# Designing an antibody Fv against a Penicillium acyl-CoA dehydrogenase

Target sequence, possibly a single domain of the enzyme: MAISPHASYSLEDVASHNQENSLWVIIDDKIFDLTSYLDDHPGGKKVLLSVGGQDATKKYHKYHRPAIMHKYGNDLCIGTLRRDSKPGKGLQKLFSSIFHR

Starting design: VH: EVQLQESGPSLVKPSQTLSLTCSVTGDSIRLLSRSWIRKFPGNKLEYMGYISIFWFTNYHPSLKSRISITRDTSKNQHYLQLSSVTTEDTATYYCANTPRSYWGEGTLVTVSA VL: DIVLTQSPATLSVTPGDSVSLSCRASQSVDDDLHWYQQKSHESPRLLIKYASRSLSGIPSRFSGSGSGTDFTLSINSVETEDFGMYFCQQQDDDPPTFGGGTKLEIK

This is the structural model for those sequences.
Amino acid sequence: MAISPHASYSLEDVASHNQENSLWVIIDDKIFDLTSYLDDHPGGKKVLLSVGGQDATKKYHKYHRPAIMHKYGNDLCIGTLRRDSKPGKGLQKLFSSIFHR
Amino acid sequence: EVQLQESGPSLVKPSQTLSLTCSVTGDSIRLLSRSWIRKFPGNKLEYMGYISIFWFTNYHPSLKSRISITRDTSKNQHYLQLSSVTTEDTATYYCANTPRSYWGEGTLVTVSA
Amino acid sequence: DIVLTQSPATLSVTPGDSVSLSCRASQSVDDDLHWYQQKSHESPRLLIKYASRSLSGIPSRFSGSGSGTDFTLSINSVETEDFGMYFCQQQDDDPPTFGGGTKLEIK
Repeated sequence: MAISPHASYSLEDVASHNQENSLWVIIDDKIFDLTSYLDDHPGGKKVLLSVGGQDATKKYHKYHRPAIMHKYGNDLCIGTLRRDSKPGKGLQKLFSSIFHR
Repeated sequence: EVQLQESGPSLVKPSQTLSLTCSVTGDSIRLLSRSWIRKFPGNKLEYMGYISIFWFTNYHPSLKSRISITRDTSKNQHYLQLSSVTTEDTATYYCANTPRSYWGEGTLVTVSA
Repeated sequence: DIVLTQSPATLSVTPGDSVSLSCRASQSVDDDLHWYQQKSHESPRLLIKYASRSLSGIPSRFSGSGSGTDFTLSINSVETEDFGMYFCQQQDDDPPTFGGGTKLEIK
């Protein structure tokens, strides 16, 4: 049994990780770092970038069997989603930085 | 050091289901993603579909009604099933990891009566 | 589907020649274009990924260029082991697709 990290991230923290050099997604309130798999993804990098920094839970369950994430996802999990009681201007700032190079 | 090997029948009759196994050795993280590609007589390649580590199975639209790509991570194996085959499905079938750096040796499957 | 058109279909050369193989996409694939070599009775081998990125273990005489819709694989000073089929492949848009191939053969 592996002990998972207890790091907690806000939606604002995750949203900025939507680029080729840092790509995070949220699945079932867990945050996964996909950066090292971007160039190795079988459907190309554009598909993964389209969900970067976002909650992909609905898309994940549409296309995959749940057991796959349970068995192998722990190696890529970097923390859990903390839901702030006060969603704020930070999310708007992160979305406005989508053009970040 | 990653090695891929396709296995399964070399001859399948029309209307049957073609079932192939891809056995993988080496780095286990890379073993979670798999593409299936086939080469027709005449050297035409077709990307049949893929299964990714997290949430993508994606199939070529012309095959979507009859293809299934699955895996058994405890055995380091991936599977291709193609139902209702015809002679037009005669091809060499490859499994590959992504990006297409590693390919299996390929297995010729002939569909004939 | 994105159609990849490779030209020429066959290219006959003498070892030592330098050659260019063309791949044109029916719509932009950005840099998500990859080149493979397949010799007789062998599996495809990735030569260049993402239009122009070199790979460990691939001879430096192979190079790639282009973006968007027009891509080129260049082989400086063809060697006898280079003869075979060359395919381009895109994965910018689903489904991923392959070009029809260029056969490189000895003159």

The site centers on the target's H41–G44 loop, flanked by acidic D39 and D40 and basic K45 and K46. Initially, VL meets D39, K45 and K46, while VH covers P42 and reaches L34, Y60, H64 and Y72.

All structures and outcomes here come from a structure prediction model, and real binding may differ. Binder residues are labelled VH or VL and numbered sequentially along each chain; unlabelled residues are the target's. Each round modifies, and is compared with, the best design so far.

## The CDR loops around P42 and K45

Round 1: What does VH I29P with VL D31L do?

Prediction: The design ranks worse and cannot be reliably placed on the target. VH I29 had no stable contact, but VL D31 formed a salt bridge with K45, which leucine cannot do.

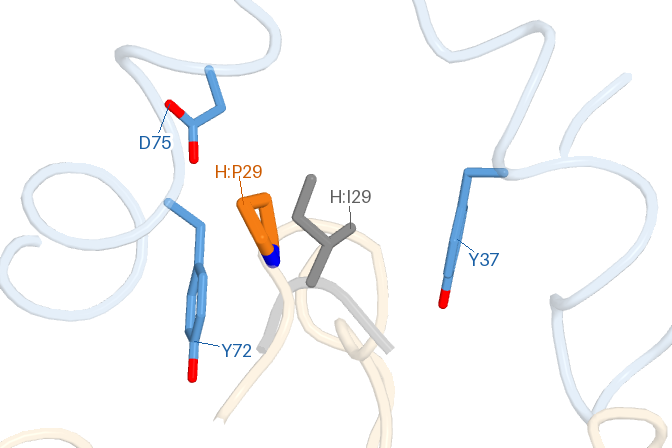
VH I29P near Y37, Y72 and D75, with the old side chain gray, the new one orange and target residues blue. These views use one predicted model apiece and draw its polar contacts as dashes; some don't hold up in repeat predictions, and the text doesn't count them.

Round 2: What about VH W55G/F56L?

Prediction: Computed binding goes down, and the pose becomes uncertain. VH W55 lay against V51, K59, Y60 and H64, and VH F56 against V47. Shrinking both may leave too little nonpolar contact in this arrangement.

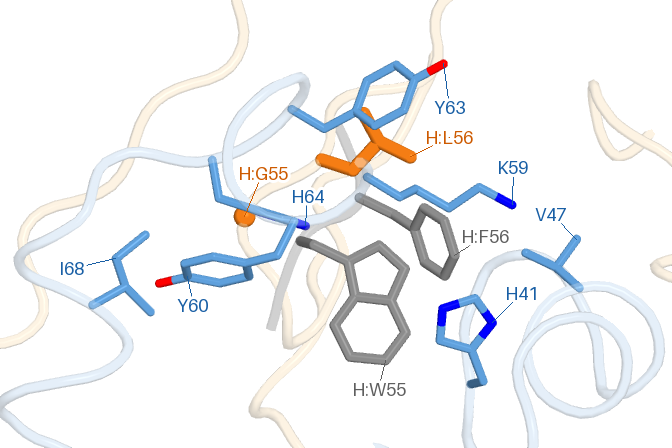
VH W55G/F56L overlaid on the earlier pose, near V47, K59, Y60 and H64.

Round 3: How does VH S52R/R100L with VL P96V fare?

Prediction: It ranks worse, with no dependable pose. VH S52 sat against H41 and P42, where arginine may be too long. The other two residues only grazed that loop.

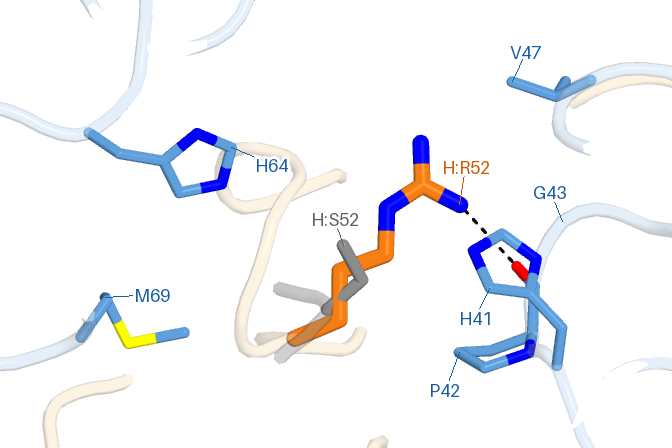
VH S52R beside H41, P42 and G43.

Round 4: And VH Y50Q/F56W with VL D30Y/Y50H?

Prediction: The predicted effect is negative, and the placement is unclear. VH Y50 covered P42 and G43, VH F56 met V47, VL Y50 met D39 and K45, and VL D30 brushed K46. No single change can be blamed.

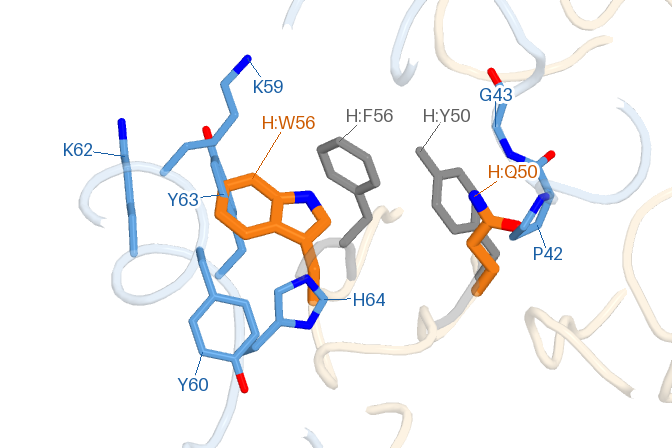
VH Y50Q/F56W overlaid on the earlier pose, near P42, G43, Y60 and Y63.

## The Y37–Y72 surface and the charged rim

Round 5: What follows from VH I53L with VL D32E?

Prediction: Predicted binding is much stronger, and both changes are kept. Previously these positions made only glancing contacts. Now VH L53 rests against Y37 and hydrogen-bonds to it through its own backbone. The longer VL E32 lies along G44 and K45 and hydrogen-bonds to the K45 backbone. Either change, or both, could explain the gain.

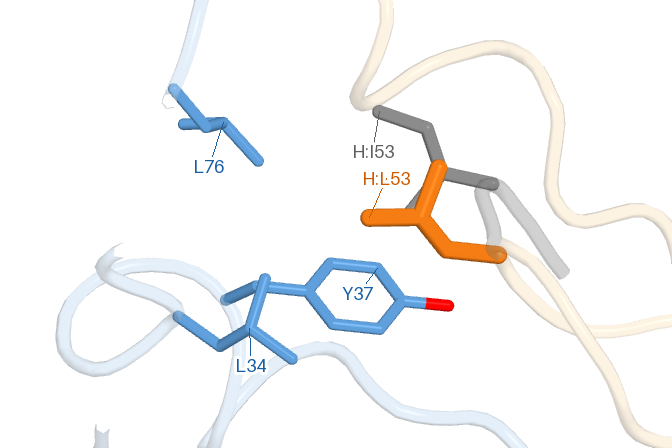
VH I53L among L34, Y37 and L76.

Round 6: What happens with VH S33G/R100K and VL R53K?

Prediction: The variant ranks worse. VH K100 gains a salt bridge with D40, and VL K53 preserves the one with D39. However, glycine loses the hydrogen bond from VH S33 to Y37 and most of the contact with P42, a plausible cost.

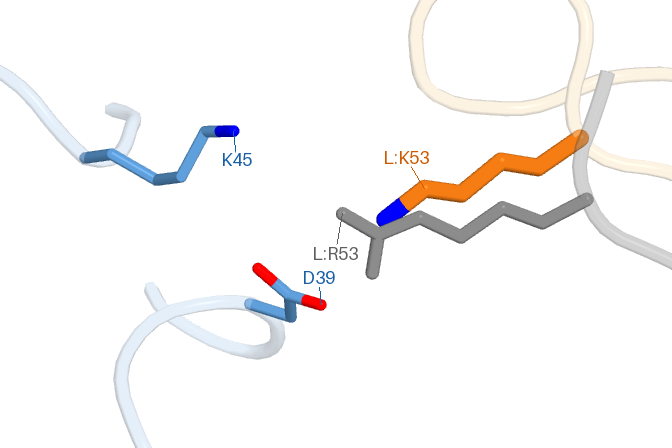
VL R53K beside D39 and K45.

Round 7: How about VH L32P/R100K with VL Q91N?

Prediction: Computed binding goes up, and all three carry forward. VH P32 nestles against Y37, H70 and Y72, where leucine met I68 and Y72; proline's ring suits aromatic neighbors. VH K100 again pairs with D40. VL N91 keeps glutamine's hydrogen bond to the H41 backbone and adds one to that of P42. The individual contributions are unresolved.

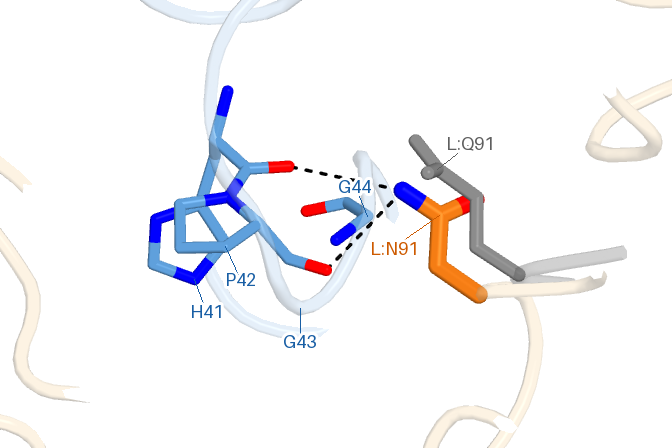
VL Q91N along H41, P42, G43 and G44.

Round 8: What does VH R30M/P32T do?

Prediction: It is predicted to weaken binding. VH M30 touches Y37 where arginine touched Y72, while VH T32 keeps none of proline's stable contacts. Losing that fit against the aromatic rings probably matters.

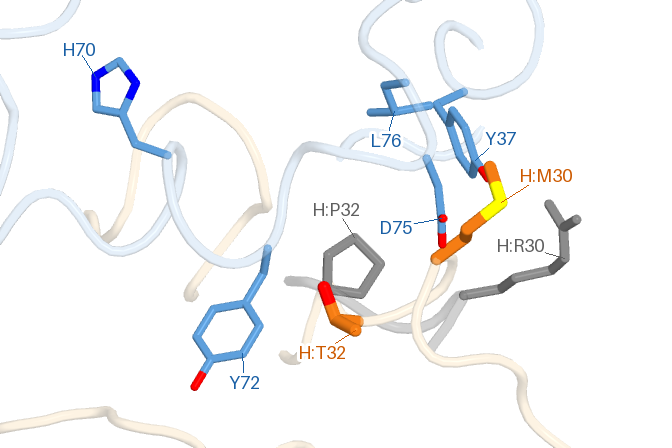
VH R30M/P32T near Y37, H70 and Y72.

Round 9: What about VH S28Q/I29E/S52I with VL E32Q?

Prediction: The design ranks far worse, and its pose shifts. VH E29 gives up isoleucine's contacts with K71 and Y72, VH Q28 loses a faint touch on H70, and VL Q32 loses the hydrogen bond to the K45 backbone. VH I52 presses closer to H41 and P42, evidently without compensating.

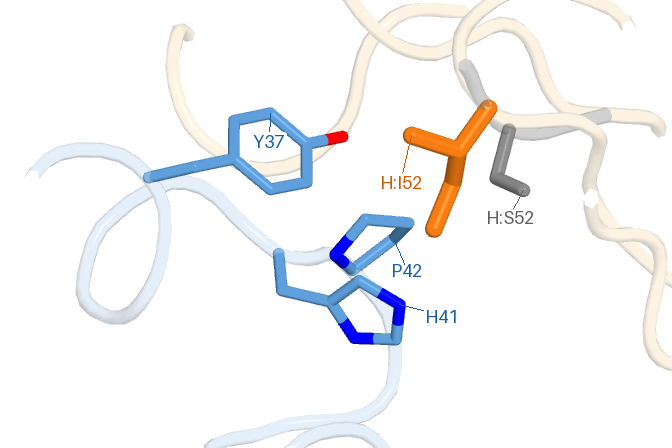
VH S52I beside Y37, H41 and P42.

Round 10: And VH F56E with VL D31E/Y50R/D92A?

Prediction: Computed binding drops sharply as the binder moves. VH E56 picks up Y63, but the salt bridges from VL D31 to K45 and VL D92 to K46 disappear. VL R50 loses tyrosine's hydrogen bond to the D39 backbone and brings positive charge close to K45. Charge matching probably suffers.

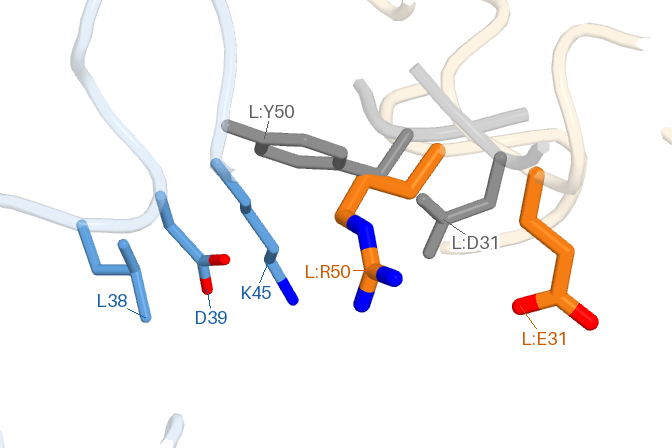
VL D31E/Y50R near L38, D39 and K45.

## The D40–P42 stretch and its neighbors

Round 11: How does VH S35N/P99D fare?

Prediction: It ranks much worse, with no trustworthy placement. VH S35 only skimmed P42. VH P99 lay against D40, so aspartate there may be repelled.

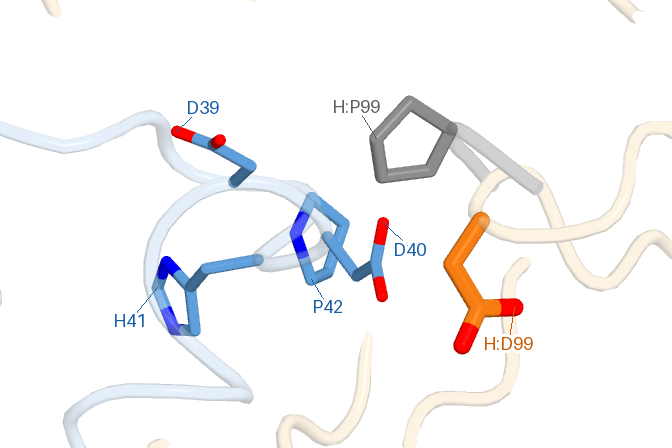
VH P99D near D39, D40, H41 and P42.

Round 12: What follows from VH I29V/S35Y with VL Y50V?

Prediction: The predicted effect is strongly negative, and the pose is unresolved. Valine shortens VH I29, which reached K71 and Y72, and removes the VL Y50 hydroxyl near D39. Tyrosine in place of VH S35 may also crowd the space by P42.

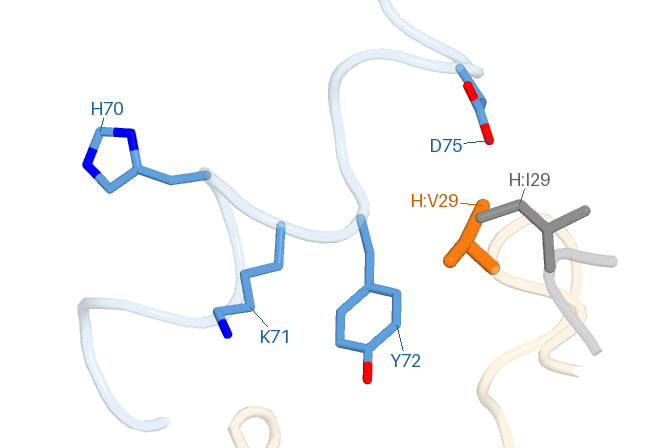
VH I29V near H70, K71 and Y72.

Round 13: What about VH R30Y/S52R with VL Y50I?

Prediction: Predicted binding is far weaker, again without a reliable pose. The changes replace the residues through which VH R30 met Y72 and VL Y50 met D39 and K45. As in round 3, VH R52 may not fit beside H41.

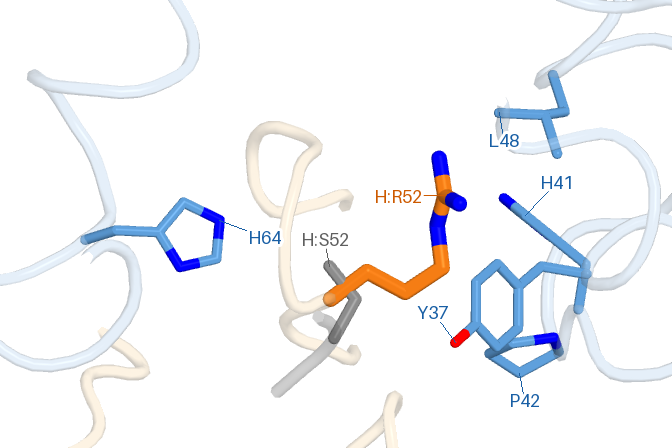
VH S52R near Y37, H41 and P42.

Round 14: What happens with VH L31I/S35K/S52G?

Prediction: The variant ranks far worse. VH I31 gains Y37, D40 and Y72, where leucine merely brushed H70, while VH K35 and VH G52 stay marginal. Elsewhere, VH K100 loses its salt bridge with D40 and VH I29 leaves K71. The altered residues' own contacts do not explain the drop.

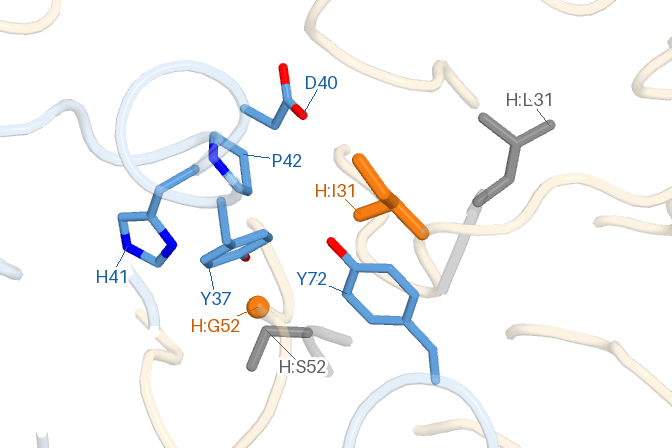
VH L31I/S52G near Y37, D40, H41, P42 and Y72.

Round 15: How about VH W55V/T98W with VL Y50D?

Prediction: Computed binding goes down. VH W98 fits against D40, H41 and P42, which threonine only grazed, but VH V55 loses tryptophan's contacts with A67 and I68. VL D50 puts negative charge beside D39, and the salt bridges from VH K100 to D40 and VL D31 to K45 vanish. Disrupted charge pairing is a plausible cause.

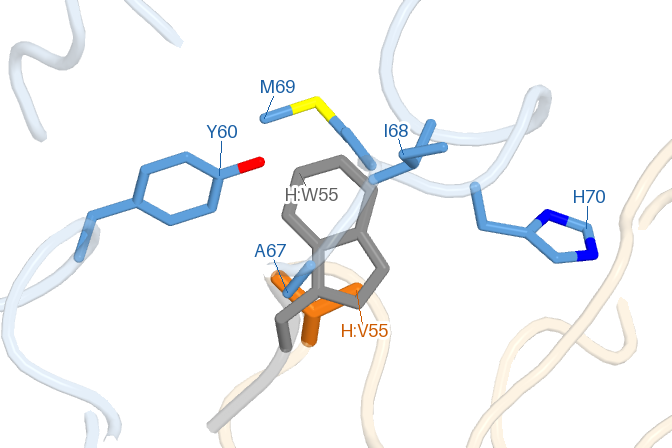
VH W55V near A67, I68 and M69.

Round 16: What does VH S52D/W55G/P99S with VL L55M do?

Prediction: It ranks far better, and all four changes are kept. VH D52 hydrogen-bonds to H41, which serine scarcely reached, and VH S99 adds a hydrogen bond to proline's former contact with D40. VH G55 gives up tryptophan's hold on A67 and I68, but VH F54 gains a backbone hydrogen bond to R65, and VH F56 settles against Y60 and R65. Glycine may let the loop reseat, although in round 2, with different neighbors, it belonged to a worse-ranked design. VL position 55 has no stable contact before or after. No change can be credited alone.

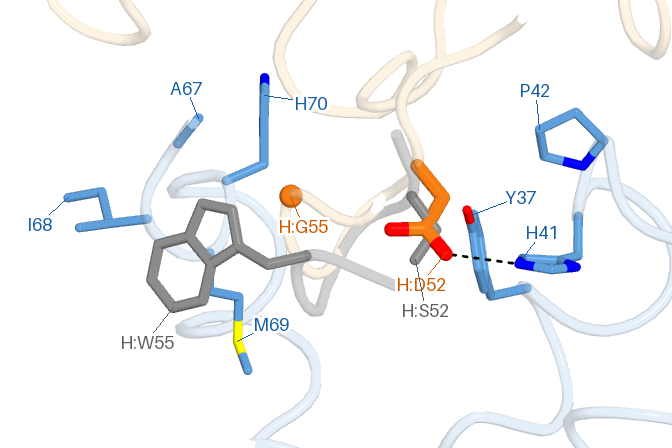
VH S52D/W55G near H41, P42, A67 and I68.

## The assembled interface

The best design overall combines rounds 5, 7 and 16. It ranks far better than the start, and its predicted interface is confident.

Final design: VH: EVQLQESGPSLVKPSQTLSLTCSVTGDSIRLPSRSWIRKFPGNKLEYMGYIDLFGFTNYHPSLKSRISITRDTSKNQHYLQLSSVTTEDTATYYCANTSKSYWGEGTLVTVSA VL: DIVLTQSPATLSVTPGDSVSLSCRASQSVDDELHWYQQKSHESPRLLIKYASRSMSGIPSRFSGSGSGTDFTLSINSVETEDFGMYFCQQNDDDPPTFGGGTKLEIK

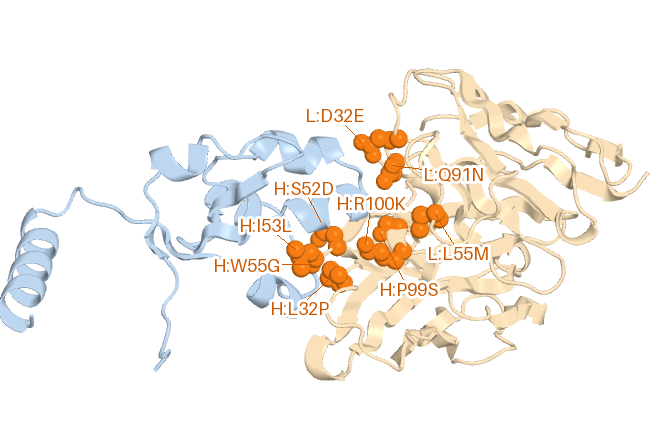
The final complex, with the target pale blue, the binder pale orange and side chains that differ from the start as orange spheres.

## What this target wants

Because changes came in groups, these preferences are inferences. At Y37 and Y72, the predictions favor nonpolar contact from VH I29, P32 and L53, plus a hydrogen bond from VH S33. The neighboring surface around Y60 takes the aromatic rings of VH F54 and F56, with glycine between them.

At H41 and P42, they favor short hydrogen-bonding side chains, VH D52 and VL N91, alongside the ring of VH Y50. On the rim, they favor complementary charges: VH K100 and VL K49 for D40, VL R53 for D39, VL D31 for K45, and VL D30 and D92 for K46. Hydrogen bonds from VH S99, VL E32 and VL Y50 complete the rim.

The predictions argue against like charges facing D39, D40 or K45, arginine at VH position 52, and enlarging VH S35. They also favor keeping VL Y50, since every design that replaced it ranked worse.